The target is a KTSC domain-containing protein from Actinomycetes.

Target sequence: MNMTQVVSDNVAAAGYDFTTHTLYITFKNGSTYEYYNVPVHLYEALLLPHPWRVVGRQIRTYLYHRVA

Starting antibody Fv, with heavy (H:) and light (L:) chains each numbered sequentially: VH: QVQLQQSGPGLVKPSQTLSLTCTVAGGSISDDYSLWSWIRQPAGKGLEWIGRIDDFGYTDYNPSLKSRVTISVDTSKNQFSLRLSSVTAEDTAVYYCAREHILEEDSPRFIDVWGKGTTVTVSS VL: AIRMTQSPSSLSASVGDRVTITCQASQDIRKYVNWYQQKPGKAPKLLIYVASNLHTGVPSRFSGSGFGTDFTFTISSLQPEDIATYYCQQFFYNQYTFGQGTKLEIK

The predicted pose of the binder on its target:
């Protein structure tokens, strides 16, 4: 999984599987979550500076699972 | 524990807007492990999920109803509301407000608190 | 939208019988199905979450299983208080769908 660094107080990196529409987020505390069936525009918004305050609540409305 | 108190008129004329309100008691609508939803059930038929809202106002709607549905939240009143526009007799049903619970570890979601239901009849 | 198809639509059984209800999803939803019980005149009540986990306070005669598209809900020994309509519900996708329901009666 290709992870991109993110400028955020909470998120360290994000990745997206375009085949499954699965969003991966590694948080600054070291945890990694996968979010299922997430529209690609939320991943793209997550790559902008300080994104978690804007899209984090919406991303959390998708089913997720902690993988690390 | 959390209880849900429903209010709103039980009779609505065709082409008007159905409007219902749900008040959260025994807890906060701003709870991080809760999402707030509406479900309906026509007499003698099954359950239909209408949509949900979080305390920040983000919504998800049933695609078949999306063009006519608005769910809103008022955190200062500990309430969330349903508006369904352009109603017909097919919208006659029991309407439930509900809490969707998110478990802390893996976000499994289930509907664990239901209001008592409001019977809404669409009739001239 | 994901369709959830329950079988049978209605069922009569005797006290003590093993009852099985199935639910089929139109697409792979992994294990992300819940089961609800609704008694006449009342709101639904959660019984099983994530295919196989019993909700707090639910008797052990209730069970669930399945993965992918085919799910099973079982009452190992039917009790009189189990008269209800049972619904499966998927939550893999944000737009939840319920099965059409299975009405269970005691004969």
């Amino acid at each position: 999984m290709n992870m991109t660094q993110v400028v955020s107080d909470n998120v360290a990196a994000a990745g997206y599987d375009f085949t499954t529409h699965t969003l991966y987020i590694t948080f600054k505390n070291g945890s990694t979550y996968e979010y299922y069936n997430v529209p690609v525009h939320l991943y793209e918004a997550l790559l902008l500076p300080h994104p978690w305050r804007v899209v984090g609540r919406q991303i959390r409305t998708y089913l997720y699972h902690r993988v690390a | 524990q959390v209880q849900l108190q429903q209010s709103g008129p039980g009779l609505v004329k065709p082409s008007q807007t159905l409007s219902l309100t749900c008040t959260v008691a025994g807890g906060s609508i701003s709870d991080d492990y809760s999402l707030w939803s509406w479900i309906r059930q026509p007499a003698g038929k099954g359950l239909e999920w209408i949509g949900r809202i979080d305390d920040f106002g983000y919504t998800d709607y049933n695609p078949s109803l999306k063009s006519r549905v608005t769910i809103s939240v008022d955190t200062s009143k500990n309430q969330f509301s349903l508006r369904l526009s352009s109603v017909t007799a097919e919208d006659t049903a029991v309407y439930y407000c509900a809490r969707e619970h998110i478990l802390e570890e893996d976000s499994p979601r289930f509907i664990d608190v239901w209001g008592k239901g409001t019977t809404v009849t669409v009739s001239s | 939208a994901i369709r959830m198809t329950q079988s049978p639509s209605s069922l009569s059984a005797s006290v003590g019988d093993r009852v099985t209800i199935t639910c089929q999803a139109s697409q792979d939803i992994r294990k992300y199905v819940n089961w609800y019980q609704q008694k006449p005149g009342k709101a639904p009540k959660l019984l099983i979450y994530v295919a196989s986990n019993l909700h707090t306070g639910v008797p052990s005669r209730f069970s669930g299983s399945g993965f992918g598209t085919d799910f099973t809900f079982t009452i190992s020994s039917l009790q009189p208080e189990d008269i209800a309509t049972y619904y499966c519900q998927q939550f893999f996708y944000n737009q939840y769908t319920f099965g059409q329901g299975t009405k269970l009666e005691i004969k």

Every structure and binding outcome here comes from computation, not experiment.

H:D106A, H:S107T and L:Y93L versus the starting design: the predicted advantage goes to the start, which remains the template, the best design so far. The replacements remove a charge and add a methyl group in CDR-H3, and remove an aromatic ring in CDR-L3. Neither design docks convincingly, so contacts cannot explain the difference.

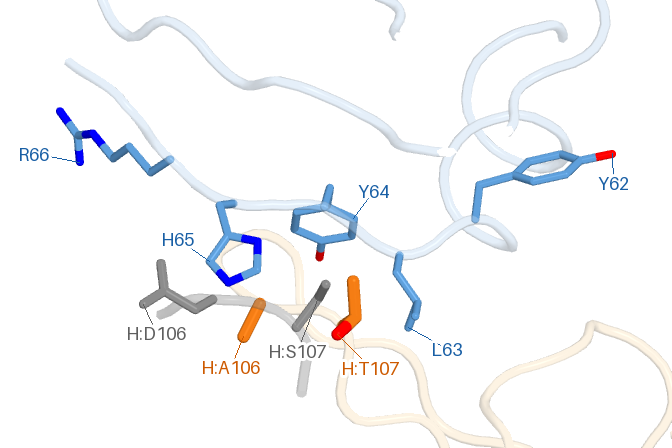
H:S107T and H:D106A with target residues Tyr62 to Arg66; in close-ups, old side chains are gray, new ones orange and target residues blue. These views use one predicted model apiece and draw its polar contacts as dashes; a bond that most other predictions lack is treated as absent in the text.

After L:Y32R, L:Y93G and L:N94S, predicted affinity is lower. This mutant gives up aromatic rings in CDR-L1 and CDR-L3 and shortens a polar side chain. Again there is no reliable pose to interpret, and the template stays.

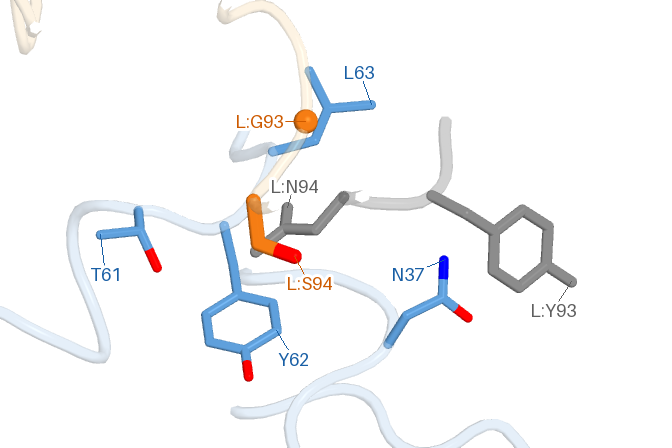
L:N94S and L:Y93G with target Asn37, Thr61, Tyr62 and Leu63.

Incorporating H:D32W, H:D106E, H:S107G and L:Y93F boosts predicted affinity, and this mutant becomes the template. A credible pose now appears. H:Trp32 in CDR-H1 lies against Arg60 in a target helix, and L:Phe93 against Asn37 in a target loop. H:Glu106 only grazes target Tyr64 and His65, and H:Gly107 grazes Leu63 and Tyr64. The rings may supply packing surface while glycine lets CDR-H3 settle, but no replacement can be credited alone.

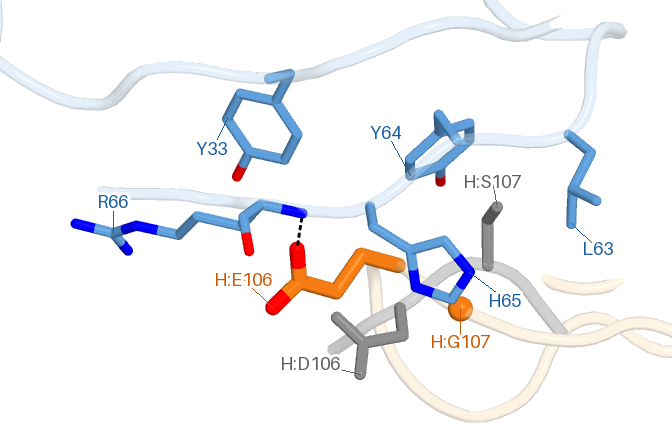
H:D106E and H:S107G with target Tyr33, Leu63, Tyr64, His65 and Arg66.

In the L:F91W mutant, predicted recognition of the target is far poorer. In the template, L:Phe91 of CDR-L3 rests against target Leu63, a natural hydrophobic pairing. With tryptophan, no dependable pose remains, which suggests that the larger ring does not fit. Phenylalanine stays.

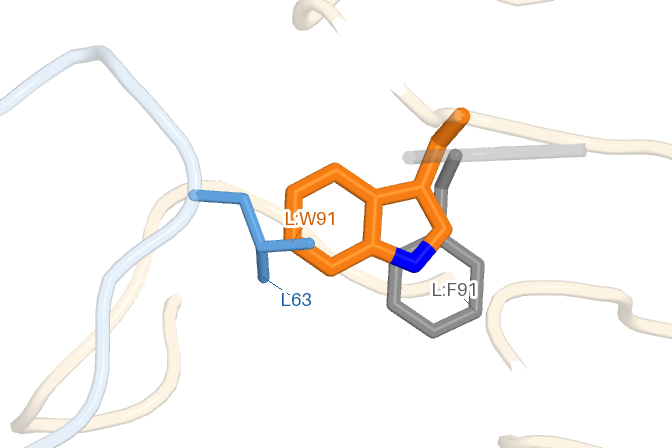
L:F91W laid onto the earlier design's pose, with target Leu63.

The binder with H:Y58S, H:G107Y and H:R109F is a far weaker predicted hit than the template and cannot be placed reliably. H:Tyr58 in CDR-H2 had covered target Arg57 and Gln58, while H:Arg109 in CDR-H3 had hydrogen-bonded to the backbone of target Arg60, Thr61 and Tyr62. Serine offers little packing surface, and a phenylalanine side chain cannot donate hydrogen bonds. Tyrosine at H:107 may also crowd the interface. All are discarded.

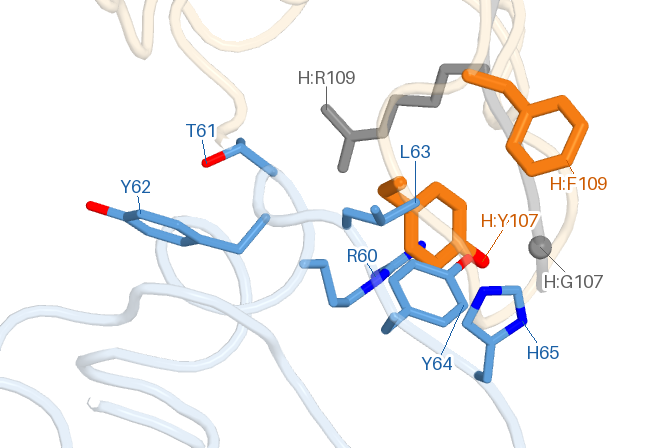
H:R109F and H:G107Y laid onto the earlier design's pose, with target residues Arg60 to His65.

H:W32F, H:Y58M and L:F92D versus the template: a large predicted advantage to the template, as the mutant finds no convincing pose. The ring against target Arg60 shrinks, and the one against Arg57 and Gln58 becomes a flexible chain. L:Phe92, which lay against target Tyr36 and bonded to Asn37 through its backbone, becomes a small acid. Lost aromatic packing is a plausible cause.

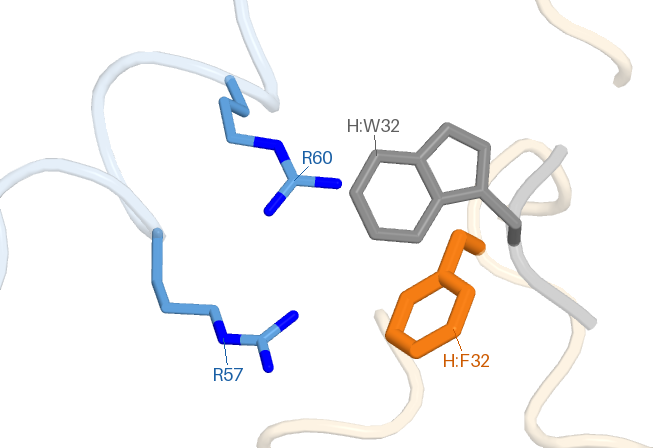
H:W32F laid onto the earlier design's pose, with target Arg57 and Arg60.

After H:Y58N, H:G107E and L:F91N, predicted affinity is far lower, and the docking becomes uncertain. Small amides replace the rings that met the target helix and Leu63, and a charged side chain replaces the glycine near target Leu63 and Tyr64. Nonpolar contact is probably lost on both chains. The template stays.

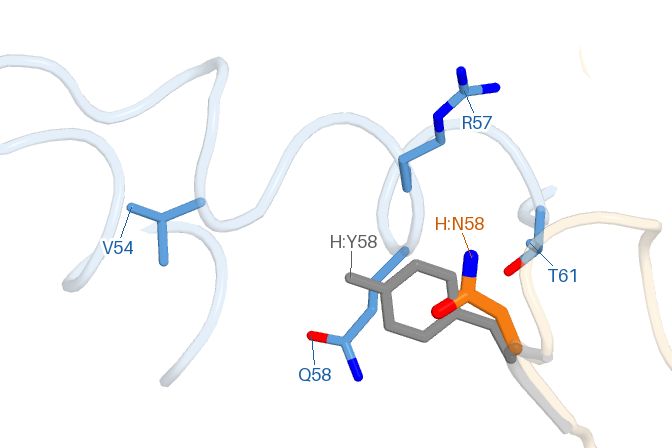
H:Y58N laid onto the earlier design's pose, with target Val54, Arg57, Gln58 and Thr61.

Incorporating H:P108H raises predicted affinity, making a new template. Histidine, like proline before it, only brushes target Leu63. The contacts change elsewhere: H:Arg52 gains a hydrogen bond to the backbone of target Thr61, while H:Arg109 stops packing against Tyr62. Removing proline's backbone constraint may let CDR-H3 sit differently, so the benefit is probably indirect.

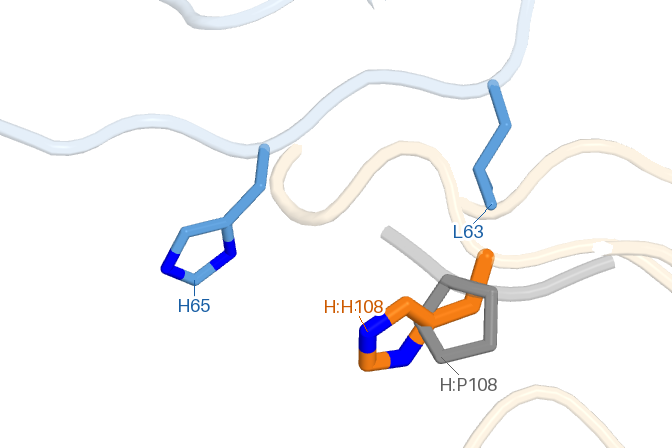
H:P108H with target Leu63 and His65.

In the mutant with H:F56S, H:L103D and L:R30K, predicted recognition is better, and all are carried forward. H:Ser56 keeps little of phenylalanine's contact with target Arg57, and H:Asp103 skims target Tyr64 as leucine did. L:Lys30 still lies against target Tyr36 but lacks arginine's hydrogen bond. Meanwhile, H:Asp54 and H:Asp55 form salt bridges with target Arg60, and H:Tyr58 reaches Thr61. A smaller residue at H:56 may let CDR-H2 approach the helix, though it is not tested alone.

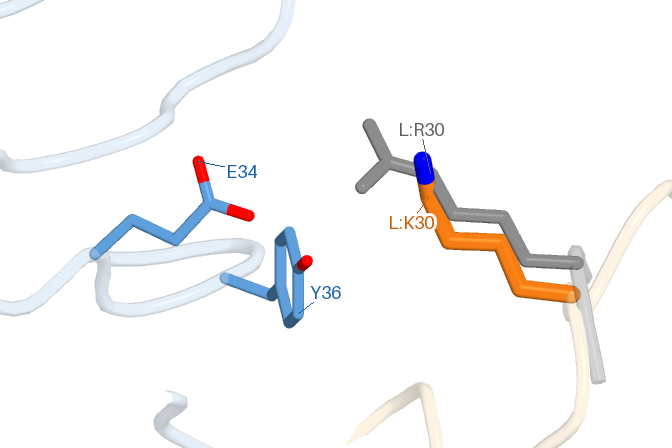
L:R30K with target Glu34 and Tyr36.

The binder with H:D31N, H:D54S and H:Y58F is a stronger predicted hit and becomes the template. H:31 makes no lasting contact before or after. H:Ser54 only grazes target Thr61, and the salt bridges to Arg60 disappear. H:Phe58 lacks tyrosine's hydrogen bond to target Tyr62 and lies against Arg57 and Gln58. These contacts do not explain the gain, but they suggest that the hydroxyl and salt bridges are dispensable.

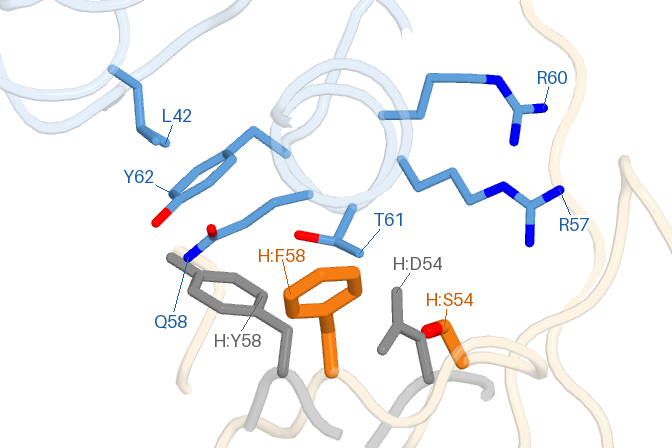
H:Y58F and H:D54S with target Arg57, Gln58, Arg60, Thr61 and Tyr62.

H:E105D, H:E106D, H:R109K and L:F91V versus the template: the predicted advantage lies heavily with the template. H:Lys109 keeps the hydrogen bond to the backbone of target Tyr62 but loses those to Arg60 and Thr61. Charge alone seems a poor substitute for arginine's broad guanidinium group, which can bond in several directions. L:Val91 hardly reaches target Leu63, and H:Asp105 draws back from Arg66. New contacts, from H:Asp106 to target His65 and from L:Phe92 to Leu63, do not compensate.

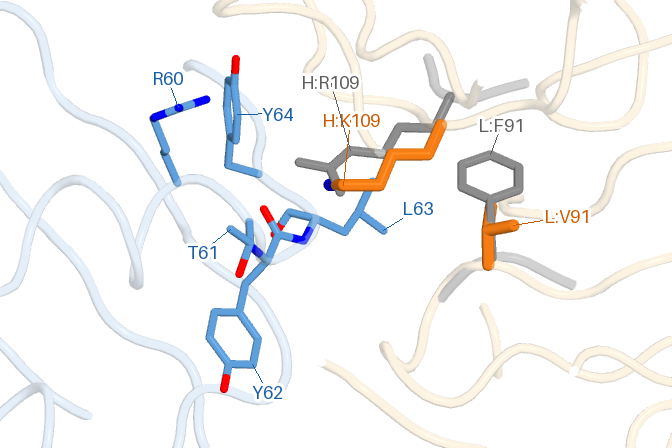
H:R109K and L:F91V with target residues Arg60 to Tyr64.

After H:S56K, H:I102G and H:R109F, predicted affinity is much lower. H:Ser56 had hydrogen-bonded to target Arg57, whereas lysine puts a positive charge beside it. Glycine removes the packing of H:Ile102 against target Tyr64. H:Phe109 lies against target Leu63 and Tyr64 but loses arginine's bonds to the target backbone. Each could contribute, and new backbone bonds from H:Asp103 and H:Glu105 to the target strand are not enough. The template stays.

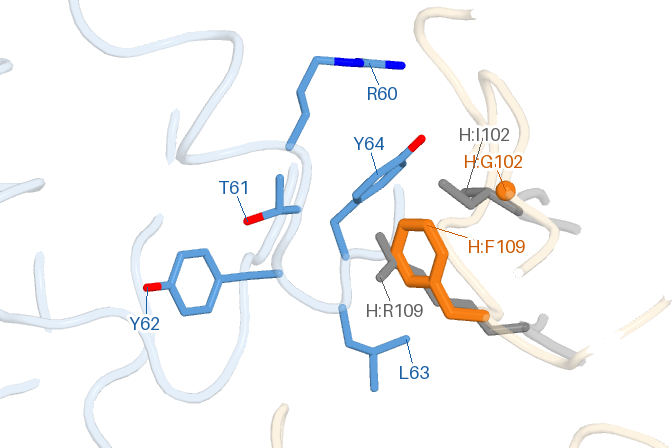
H:R109F and H:I102G with target residues Arg60 to Tyr64.

Incorporating L:F91N reduces predicted affinity, so it is dropped. The small polar side chain scarcely meets target Leu63. H:Ser56 also loses its packing against target Arg57, and L:Asn94 its bond to the backbone of Thr61. Together with the tryptophan result, this suggests that phenylalanine is well sized for the spot.

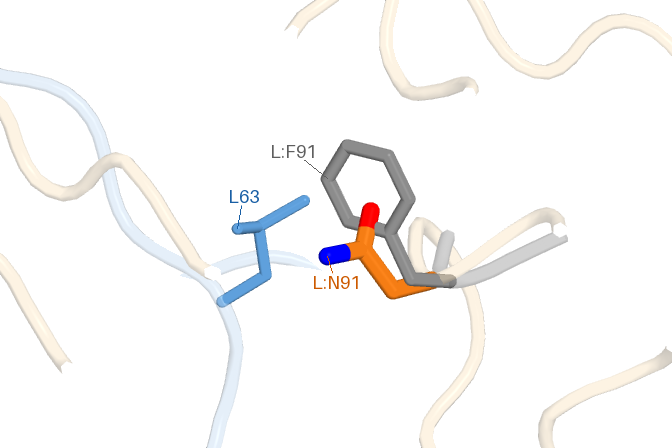
L:F91N with target Leu63.

In the mutant with H:I111M, L:I29V and L:F91N, predicted recognition is about the same, and the template is kept. L:Asn91 again makes only slight contact with target Leu63, and H:111 and L:29 have no steady contact before or after. However, H:Glu104 gains a backbone bond to target Tyr64, H:Arg109 packs against Tyr62, and L:Asn94 shifts its bond from the backbone of Thr61 to that of Asn37. The added replacements apparently offset the missing ring indirectly.

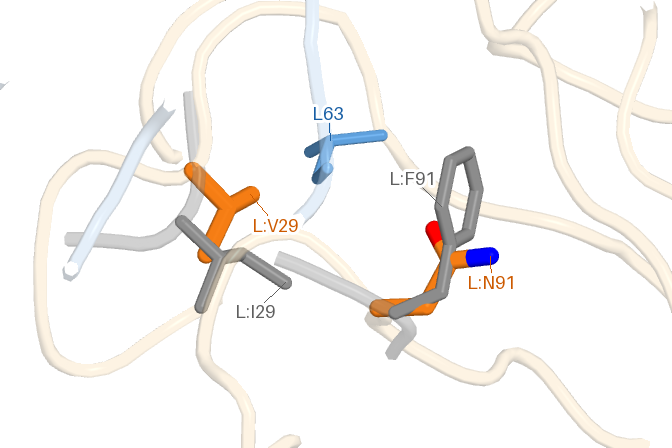
L:F91N and L:I29V with target Leu63.

The binder with H:R109A, L:F93W and L:N94L is a far weaker predicted hit, with no trustworthy pose, and is discarded. H:Arg109 and L:Asn94 had both hydrogen-bonded to the target backbone around Thr61, which the side chains of alanine and leucine cannot do. Tryptophan also enlarges the ring that met target Asn37. The lost bonds are a likely cause, though not an isolated one.

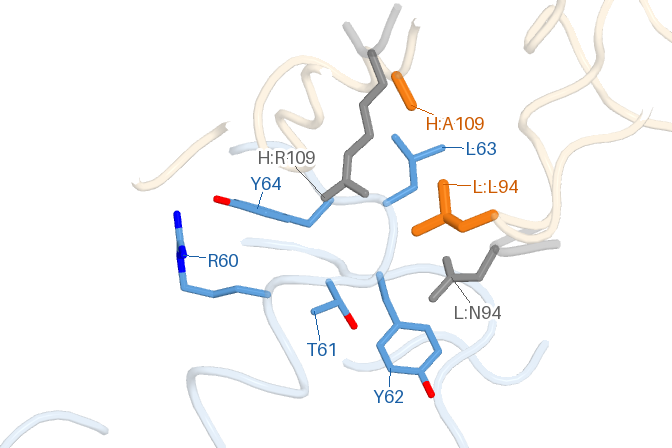
H:R109A and L:N94L laid onto the earlier design's pose, with target residues Arg60 to Tyr64.

H:F58N, H:I102D and L:F92S versus the template: a large predicted advantage to the template. The original side chains covered target Arg57 and Gln58, Tyr64, and Tyr36 and Asn37, respectively. With small polar residues in their place, no reliable pose is found, probably because packing is stripped from separate parts of the interface at once.

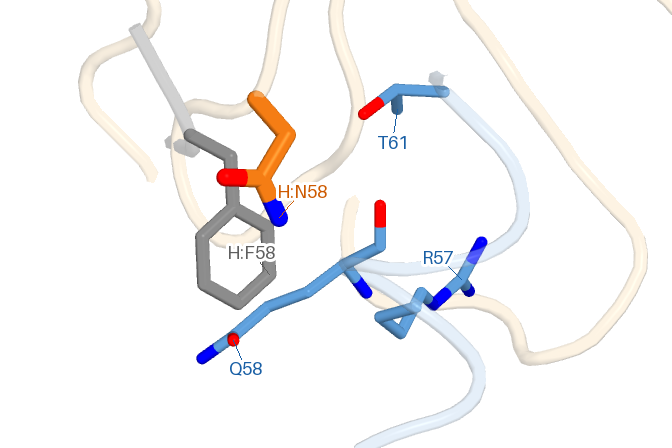
H:F58N with target Arg57, Gln58 and Thr61.

After H:W32Q, H:D60S and L:Q95E, predicted affinity is higher, and the mutant becomes the template. H:Gln32 keeps only a glancing contact with target Arg60, losing tryptophan's packing and backbone bond. H:Ser60 loses aspartate's faint contact with target Thr61, and L:95 stays out of steady contact. Elsewhere, H:Phe58 reaches target Thr61, H:Glu104 bonds through its backbone to Tyr64, and L:Asn94 trades the backbone of Thr61 for that of Asn37, while H:Ser56 stops packing against Arg57. The gain may come from this resettling, and tryptophan at H:32 appears unnecessary.

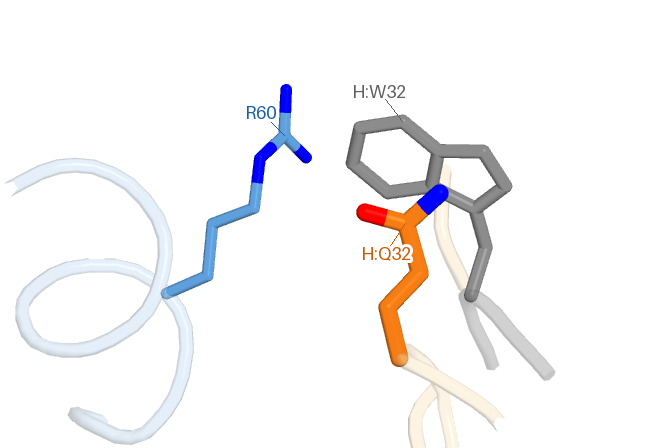
H:W32Q with target Arg60.

Incorporating H:D103Y leaves predicted affinity about the same, so the template stays. H:Asp103 bonded through its backbone to target Tyr64, which tyrosine only skims. H:Phe58 also loses contact with target Thr61, and H:Arg109 its bond to the backbone of Arg60. The contacts do not explain the tie, but H:103 seems tolerant of very different side chains.

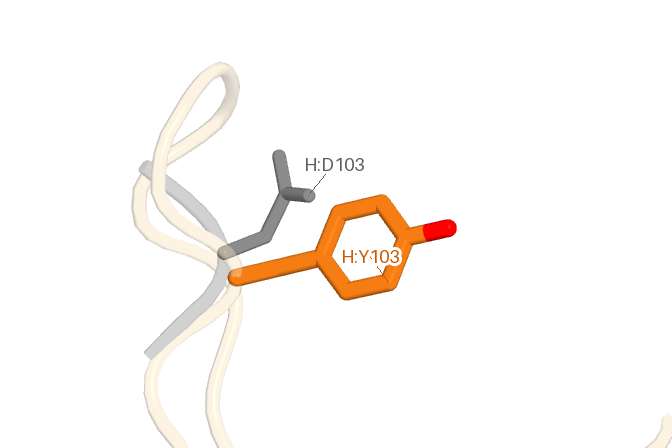
H:D103Y, with no target residue close enough to be drawn.

The best design overall is the template completed by H:W32Q, H:D60S and L:Q95E. It has a confidently modelled interface and is predicted to bind far better than the start.

Final sequence: VH: QVQLQQSGPGLVKPSQTLSLTCTVAGGSISNQYSLWSWIRQPAGKGLEWIGRISDSGFTSYNPSLKSRVTISVDTSKNQFSLRLSSVTAEDTAVYYCAREHIDEEEGHRFIDVWGKGTTVTVSS VL: AIRMTQSPSSLSASVGDRVTITCQASQDIKKYVNWYQQKPGKAPKLLIYVASNLHTGVPSRFSGSGFGTDFTFTISSLQPEDIATYYCQQFFFNEYTFGQGTKLEIK

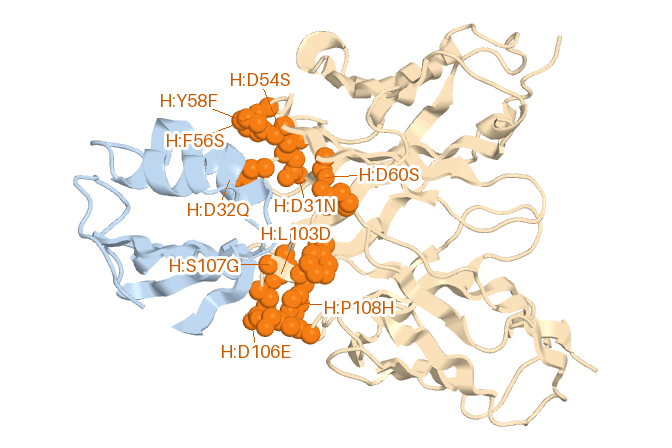
The whole final complex, with the target pale blue, the binder pale orange and side chains that differ from the start as orange spheres.

The predictions favor a binder that bonds to the target backbone from Arg60 to Tyr62 and packs against the side chains around it. Arginine at H:109 supplies those bonds, and every mutant replacing it fares far worse, although always alongside other replacements. Asparagine at L:94 adds a bond to the backbone of target Asn37, and the CDR-H3 backbone at H:103 and H:104 bonds to Tyr64.

For packing, the predictions favor an aromatic ring at H:58 against the target helix and isoleucine at H:102 against Tyr64. They favor phenylalanines at L:91, L:92 and L:93 against target Leu63, Tyr36 and Asn37, with L:Lys30 and L:Tyr32 also covering Tyr36. The most direct evidence is at L:91, where tryptophan and asparagine each lower predicted affinity on their own. Small residues at H:56 and H:107, and histidine in place of proline at H:108, complete the favored pattern.

The predictions argue against extra bulk at L:91, small polar residues at the main packing positions, and probably a positive charge beside target Arg57. Salt bridges to target Arg60 appear optional.